A helical surface that mixes acids, amides and bare glycine backbone with hydrophobic side chains poses a double problem: a binder must cover the greasy patches while leaving the polar groups with hydrogen-bond partners. Here that surface belongs to a Bacillales protein containing a putative catalytic core domain of the NTP pyrophosphohydrolase MazG. The structures and binding effects below, however plausible, are predictions and have not been measured.

Target sequence: MKKEEMLMQVVNQDVLVERWRQNDKWGKQRHEYGYWLAILGEEFGEVCQAIQQGSVASKETDADDLYTELIHVAAVASAIAEQVMEERGGVQCSPCLSKTTINSR

Starting minibinder, 73 residues: MSEGERLRKLARLRRIRRRLKRNIRDSKRYLRAYQALGPEDPGTRSMIIAIKINIGHAKATLALVIALIAELE

In silico complex, binder last:
Amino acid sequence: MKKEEMLMQVVNQDVLVERWRQNDKWGKQRHEYGYWLAILGEEFGEVCQAIQQGSVASKETDADDLYTELIHVAAVASAIAEQVMEERGGVQCSPCLSKTTINSR
Amino acid sequence: MSEGERLRKLARLRRIRRRLKRNIRDSKRYLRAYQALGPEDPGTRSMIIAIKINIGHAKATLALVIALIAELE
């Protein structure tokens, strides 16, 4: 396995772990999309703060803060995508990622 | 929606509102710090543009959150 593929798998595993953490805390989340947007918008704001702080602010901001906030954003996006898939009638067989037919299941 | 679900959503939205207000205030402070470095460095110039855009996004999200709170109160 290439080093780049190994790092990608590690990051994706951290997203999965964060999904489990959020599920333990909040349960299975299903929300109106305005509410999801508020959640995602706040997480993106935390990423912005970590980047902005690390360049000119105190040394309190570091790479671990940025990584953590990026994992949170990815986990929220993953949860929203899961809801979108459910609303399209659930999991489709491979390779059915292009267009969902609601009556095909 | 149950009363419990409404109250939990309100509490979460109020926390998000506080964090967004803090993020906007802090981003304005960072913007001033970058501007004080001077515009000669392209990396500094790019960050100034990005912070202004990020403040705009945070303000839009804050407006959404305020509207959602008003709907649930």

The binder presents two helices. Helix 1 runs past the target's Y35 and I39, then its acidic E42 and E46, and on to its Q49, Q52 and Q53. Helix 2 lies alongside, against target L37, A38, G41, C48 and Q52. Each mutant is made from the parent sequence, meaning the best design so far, and is compared with it.

With the starting sequence as the baseline, R19S, K21R and T61I together leave predicted affinity about level. On helix 1, S19 trades arginine's salt bridge with target E42 for hydrogen bonds to E42 and E46, while the binder's R22 gains a salt bridge to E46. Position 21 has no lasting contact either way. On helix 2, I61 keeps threonine's contact with target G41 and adds L37. Gains and losses may cancel, and the parent sequence stays.

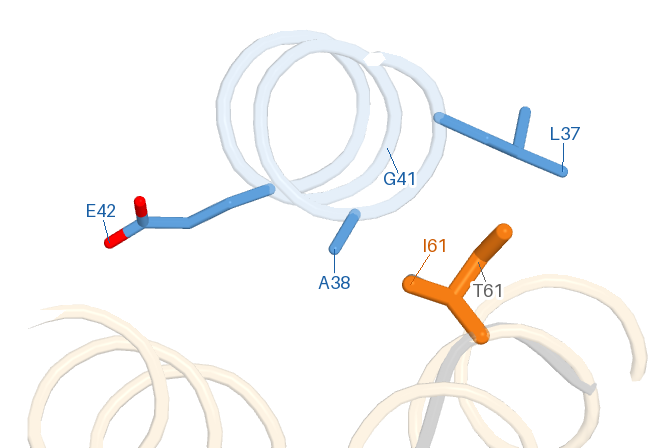
T61I, with the old side chain in gray, the new one in orange, and target residues L37, A38, G41 and E42 in blue. Each close-up shows one of several predicted models, with close polar atoms joined by dashes; the description keeps to bonds found in a majority of the models.

For T61F alone, the computed effect on binding is neutral. Like isoleucine, phenylalanine reaches target L37 as well as G41, while the binder's Y34 loses its hydrogen bond to target S55. There appears to be room for bulk at position 61 but little reward, so threonine remains.

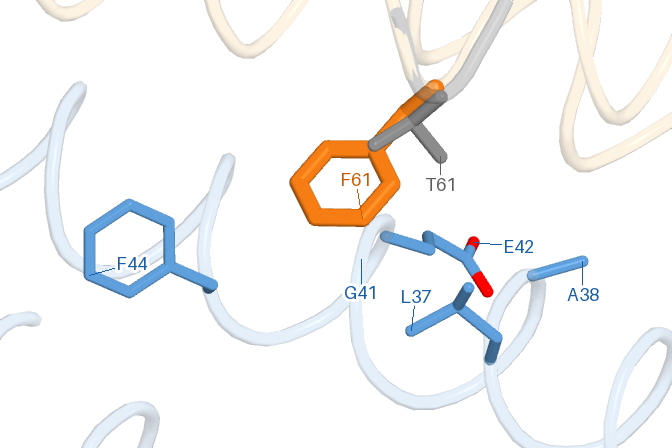
T61F beside target residues L37, A38, G41, E42 and F44.

With N23Y, the binder is expected to bind less tightly. N23, on helix 1, hydrogen-bonds to target E46 and meets Q49 through packing and a backbone hydrogen bond. The tyrosine mutant cannot be placed reliably on the target, so its contacts are unknown. The ring may simply be too large for this spot, and it is dropped.

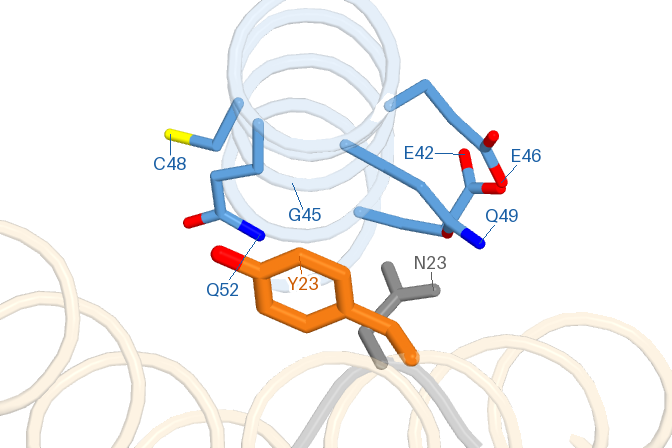
N23Y with target residues E42, G45, E46, C48, Q49 and Q52.

The short version for N23Q: likely better binding. Glutamine preserves asparagine's contacts with target E46 and Q49, and it also hydrogen-bonds to the backbone of E42 and rests against G45. One extra methylene apparently lets the same neutral amide reach main chain left accessible by the target's glycine. This mutant becomes the parent sequence.

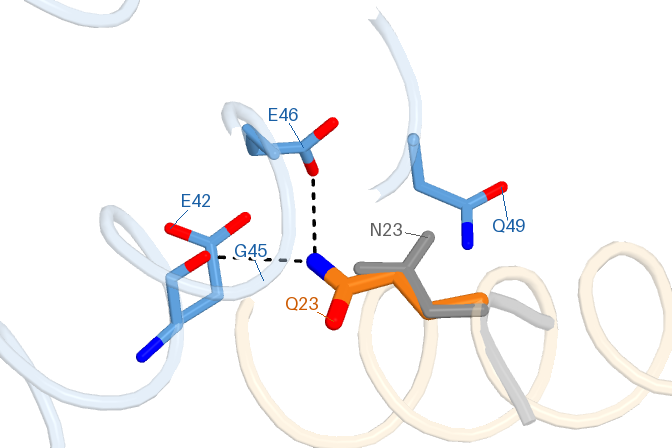
N23Q with target residues E42, G45, E46 and Q49.

For I16F, M47Q and I51Q combined, the predicted direction of binding is downward. F16, on helix 1, adds target A38 to isoleucine's contacts with I39 and E42. On helix 2, both new glutamines hydrogen-bond to target Q52, which M47 only grazed and the binder's I51 packed against. Elsewhere, binder Q23 and S27 lose hydrogen bonds to target E46 and Q49, respectively, and binder V65 loses its packing against A38. The new contacts may displace more useful ones, though no single mutation can be blamed. None is kept.

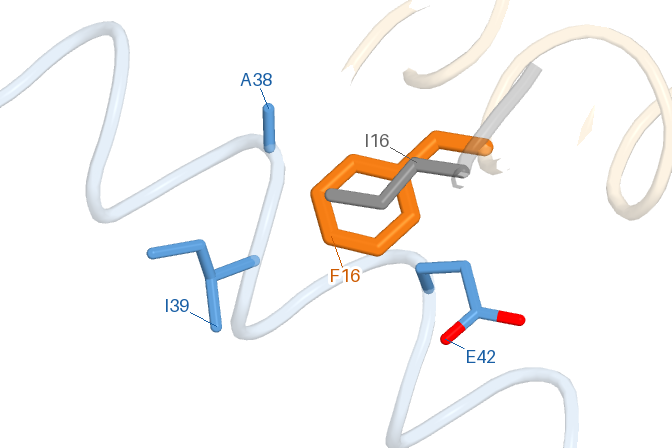
I16F beside target residues A38, I39 and E42.

The I51G mutant's modelled affinity for the target increases. Removing this helix 2 side chain leaves only a glancing contact with target Q52, and binder S27 loses its hydrogen bond to target Q49. The contacts therefore do not explain the gain. I51G joins N23Q in the parent sequence.

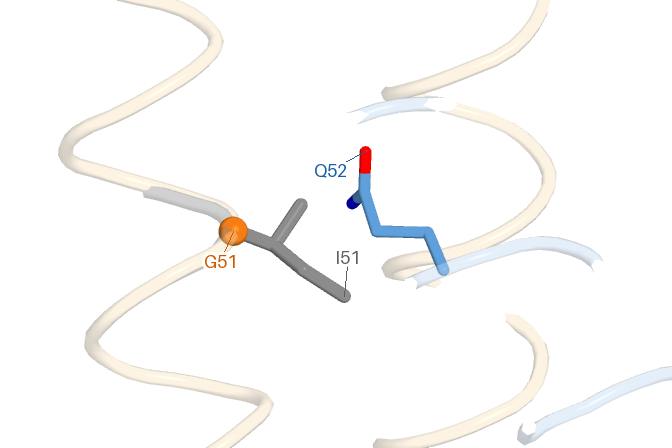
I51G next to target residue Q52.

Against that parent sequence, E71Q keeps predicted affinity at baseline. Position 71 lies near the end of helix 2, where neither the acid nor the amide holds a contact with the target. Its charge seems to matter little, and the mutation is set aside.

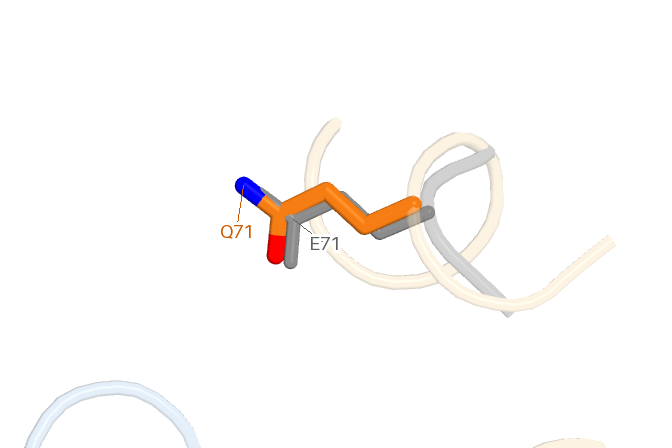
E71Q, with no target residue near enough to be drawn.

Taken together, Y30N, G51I and N54A have a favorable computed effect on binding. On helix 1, Y30 lay against target Q52 and Q53, whereas the smaller N30 both touches and hydrogen-bonds to Q52. On helix 2, the restored I51 again packs against Q52, and A54 keeps asparagine's contact with target C48. Binder S27 regains its hydrogen bond to target Q49, while binder M47 loses its packing against Q52.

Pairing amide with amide, and a small nonpolar group with cysteine, makes chemical sense, but the individual contributions cannot be separated. All three mutations pass into the parent sequence.

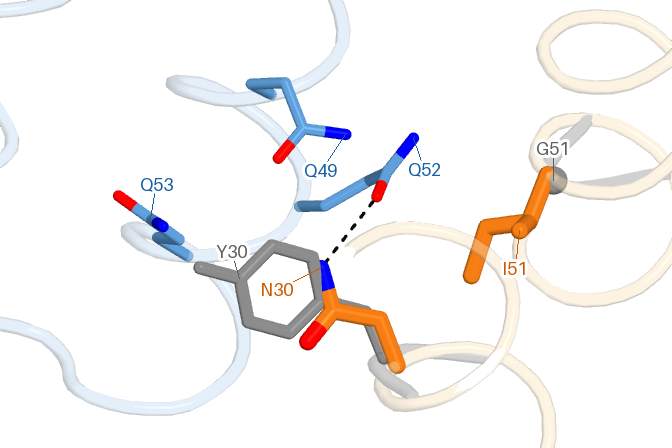
Y30N and G51I with target residues Q49, Q52 and Q53.

With Q23R, the binder is expected to bind far less tightly. In the current parent sequence, Q23 hydrogen-bonds to the side chains of target E42 and E46 and has backbone hydrogen bonds with E42 and Q49. Arginine forms salt bridges with both acids and bonds to the backbone of G45, but gives up the E42 backbone and Q49. Binder R19 also loses its packing against E42, and S27 its bond to Q49. Complementary charge apparently cannot compensate for a poorer fit, so glutamine stays.

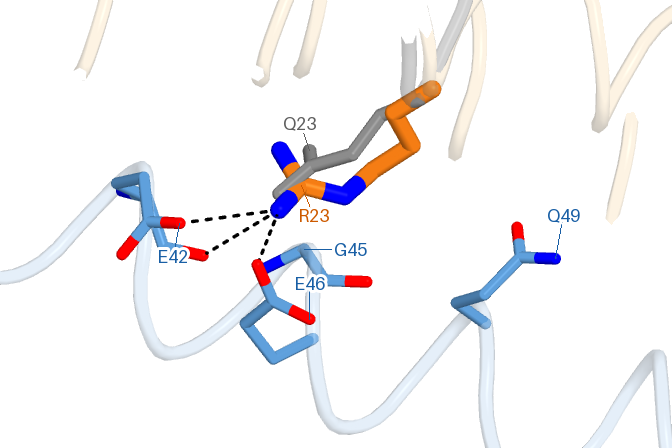
Q23R among target residues E42, G45, E46 and Q49.

In brief, K9L likely means worse binding. Early in helix 1, K9 does two jobs: it lies against target Y35, and its amine forms a salt bridge with target E32. Leucine manages only the first. Although binder L68 and L72 now also reach Y35, the lost charge pair probably matters more, and lysine is retained.

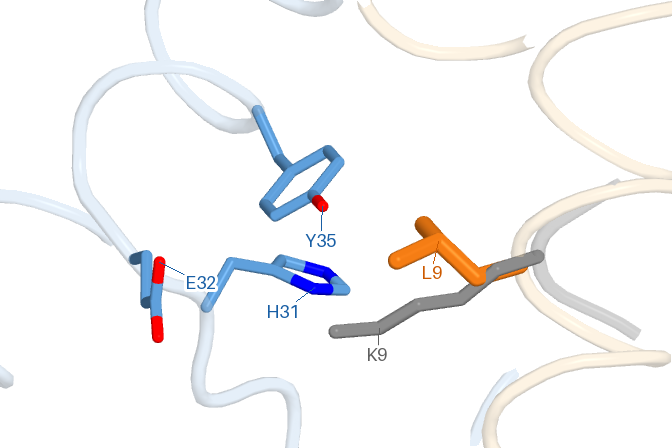
K9L beside target residues H31, E32 and Y35.

For V65M, predicted binding heads sharply downward. V65, on helix 2, only brushes target A38, while methionine packs against it. Binder Y34 gains a hydrogen bond to the backbone of target V56, but Q23 loses one to target E42. The longer side chain may act as a wedge that shifts the binder, although these contacts hardly account for so large a drop. The parent sequence keeps valine.

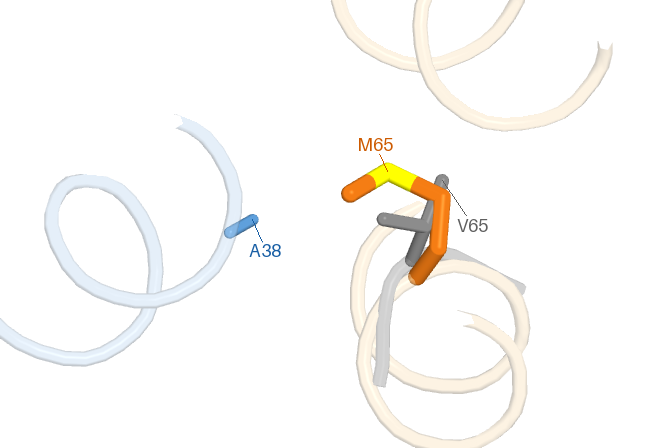
V65M next to target residue A38.

The S27Y mutant's computed affinity decreases. Serine's small hydroxyl, on helix 1, hydrogen-bonds to target Q49 and Q52. Tyrosine instead spreads across G45, C48, Q49 and Q52 and bonds to the backbone of G45. Binder D26 picks up a hydrogen bond to Q49, but Q23 loses both its packing and its backbone bond there. The ring seems to cover more surface at its neighbor's expense, and it is not carried forward.

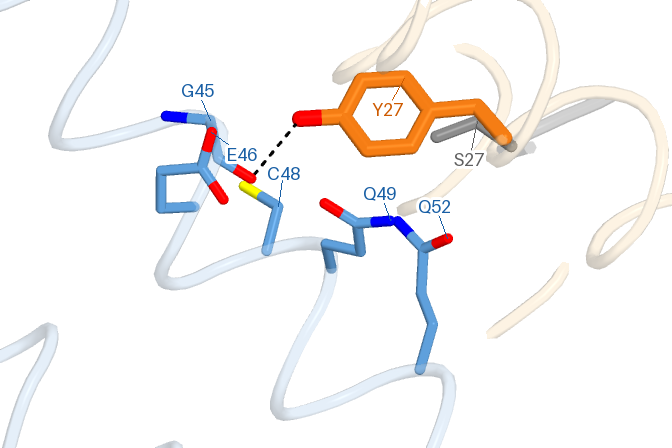
S27Y with target residues G45, E46, C48, Q49 and Q52.

Relative to the parent sequence, R19H holds predicted affinity about steady. Here R19 simply rests against target E42. Histidine does the same and adds a hydrogen bond to that acid, while binder Q23 loses one to it. This looks like an even exchange of partners, and the parent sequence is unchanged.

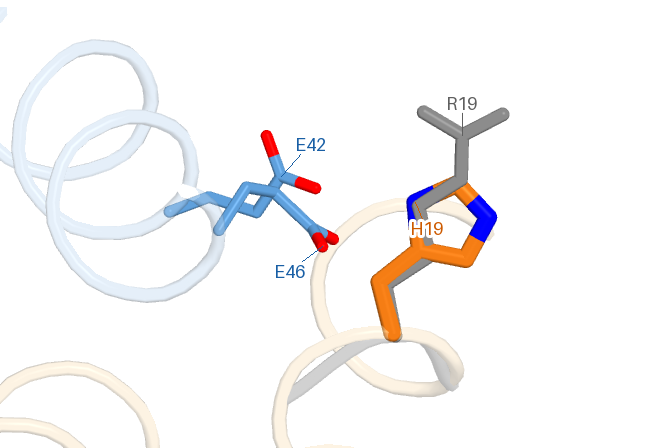
R19H beside target residues E42 and E46.

The modelled effect of Q23K is unfavorable for binding. Lysine forms salt bridges with target E42 and E46 and lies against G45 and E46, but lacks glutamine's hold on Q49 and on the backbone of E42. Binder R19 again loses its packing against E42, while Y34 gains a bond to the backbone of target V56. Both cations thus fall short, suggesting that this position suits an amide able to donate and accept hydrogen bonds. Q23 stays.

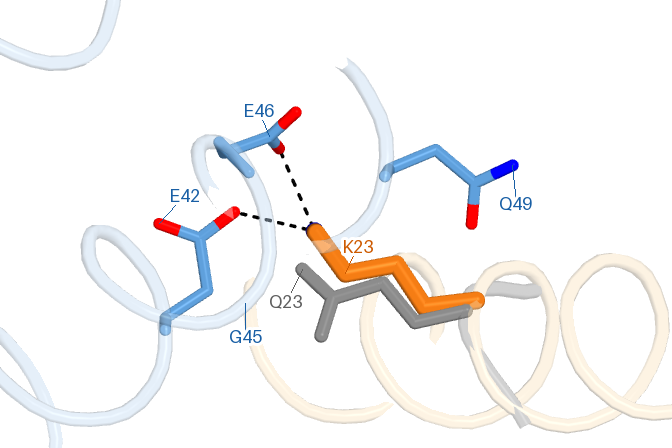
Q23K among target residues E42, G45, E46 and Q49.

With R19N, T61F and L64F, the binder is expected to bind less tightly. N19 stays against target E42 and adds a hydrogen bond to it. On helix 2, F61 extends from target G41 to L37, and F64 adds G34 to leucine's contacts with L37 and A38. Meanwhile, binder L20 loses its packing against E42, Q23 a hydrogen bond to it, and H57 its contact with G41. T61F alone was neutral in an earlier parent, so paired rings may be too bulky, but R19N or L64F could itself be responsible. The set is discarded.

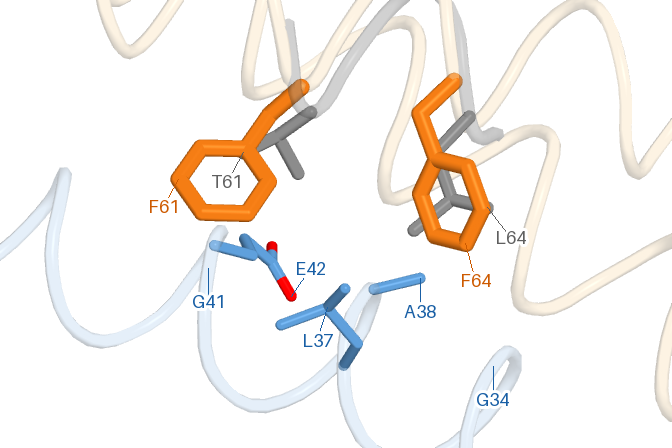
L64F and T61F with target residues G34, L37, A38, G41 and E42.

The short version for L13E, R19K and M47I: likely worse binding. On helix 1, E13 touches target Y35 as leucine did, and K19 touches target E42 as arginine did. I47 settles against target S55, which methionine only skimmed. Binder N30 shifts its packing from target Q52 to V56, Y34 bonds to the backbone of V56, and binder L68 reaches Y35. Placing a carboxylate against an aromatic ring is a plausible cost, though it is not tested separately. These mutations are left out.

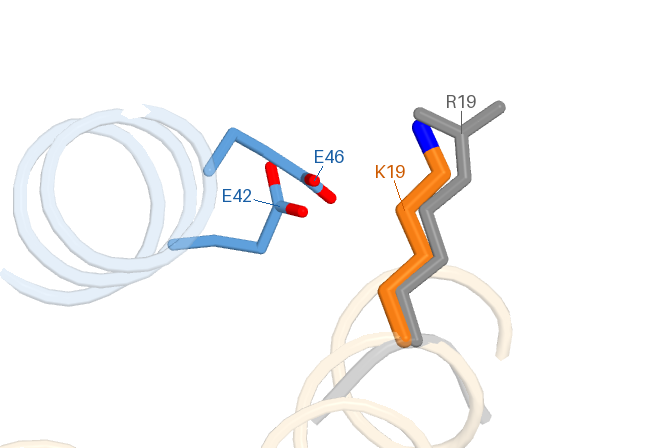
R19K beside target residues E42 and E46.

The best design overall carries N23Q, Y30N and N54A, with position 51 back at its original isoleucine. It is predicted to bind far better than the starting sequence, and its interface is modelled with confidence.

Final sequence: MSEGERLRKLARLRRIRRRLKRQIRDSKRNLRAYQALGPEDPGTRSMIIAIKIAIGHAKATLALVIALIAELE

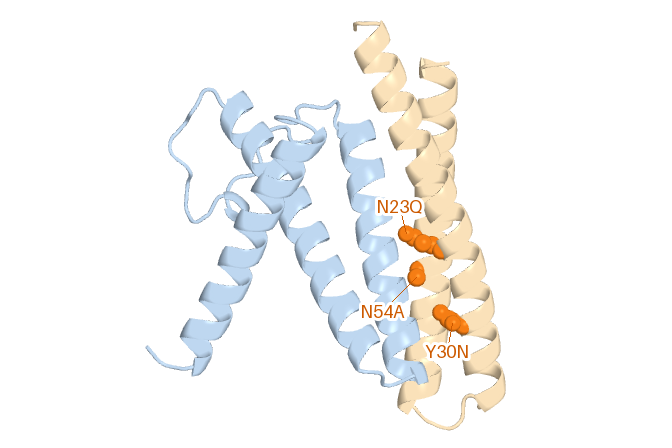
The whole final complex, with the target in pale blue, the binder in pale orange, and side chains that differ from the start as orange spheres.

Against this target, the predictions favor neutral polar side chains of well-matched length along the binder's helix 1. The clearest case is Q23, which engages target E42, G45, E46 and Q49. Beside it, a small S27 bonds to target Q49 and Q52. N30 facing target Q52 and A54 facing target C48 are supported only as part of a combination.

Around this center, the models prefer binder K9 paired with target E32. The best design also keeps binder R12, L13, I16 and L20 along the stretch from target W26 to E42, and L64 on target L37 and A38, though none of these is varied alone. Binder positions 19, 61 and 71 tolerate some change, and position 51 does not always need a side chain. The predictions argue against a cation or tyrosine at 23, tyrosine at 27, leucine at 9 and methionine at 65, and more generally against added bulk that disturbs the hydrogen bonds of Q23.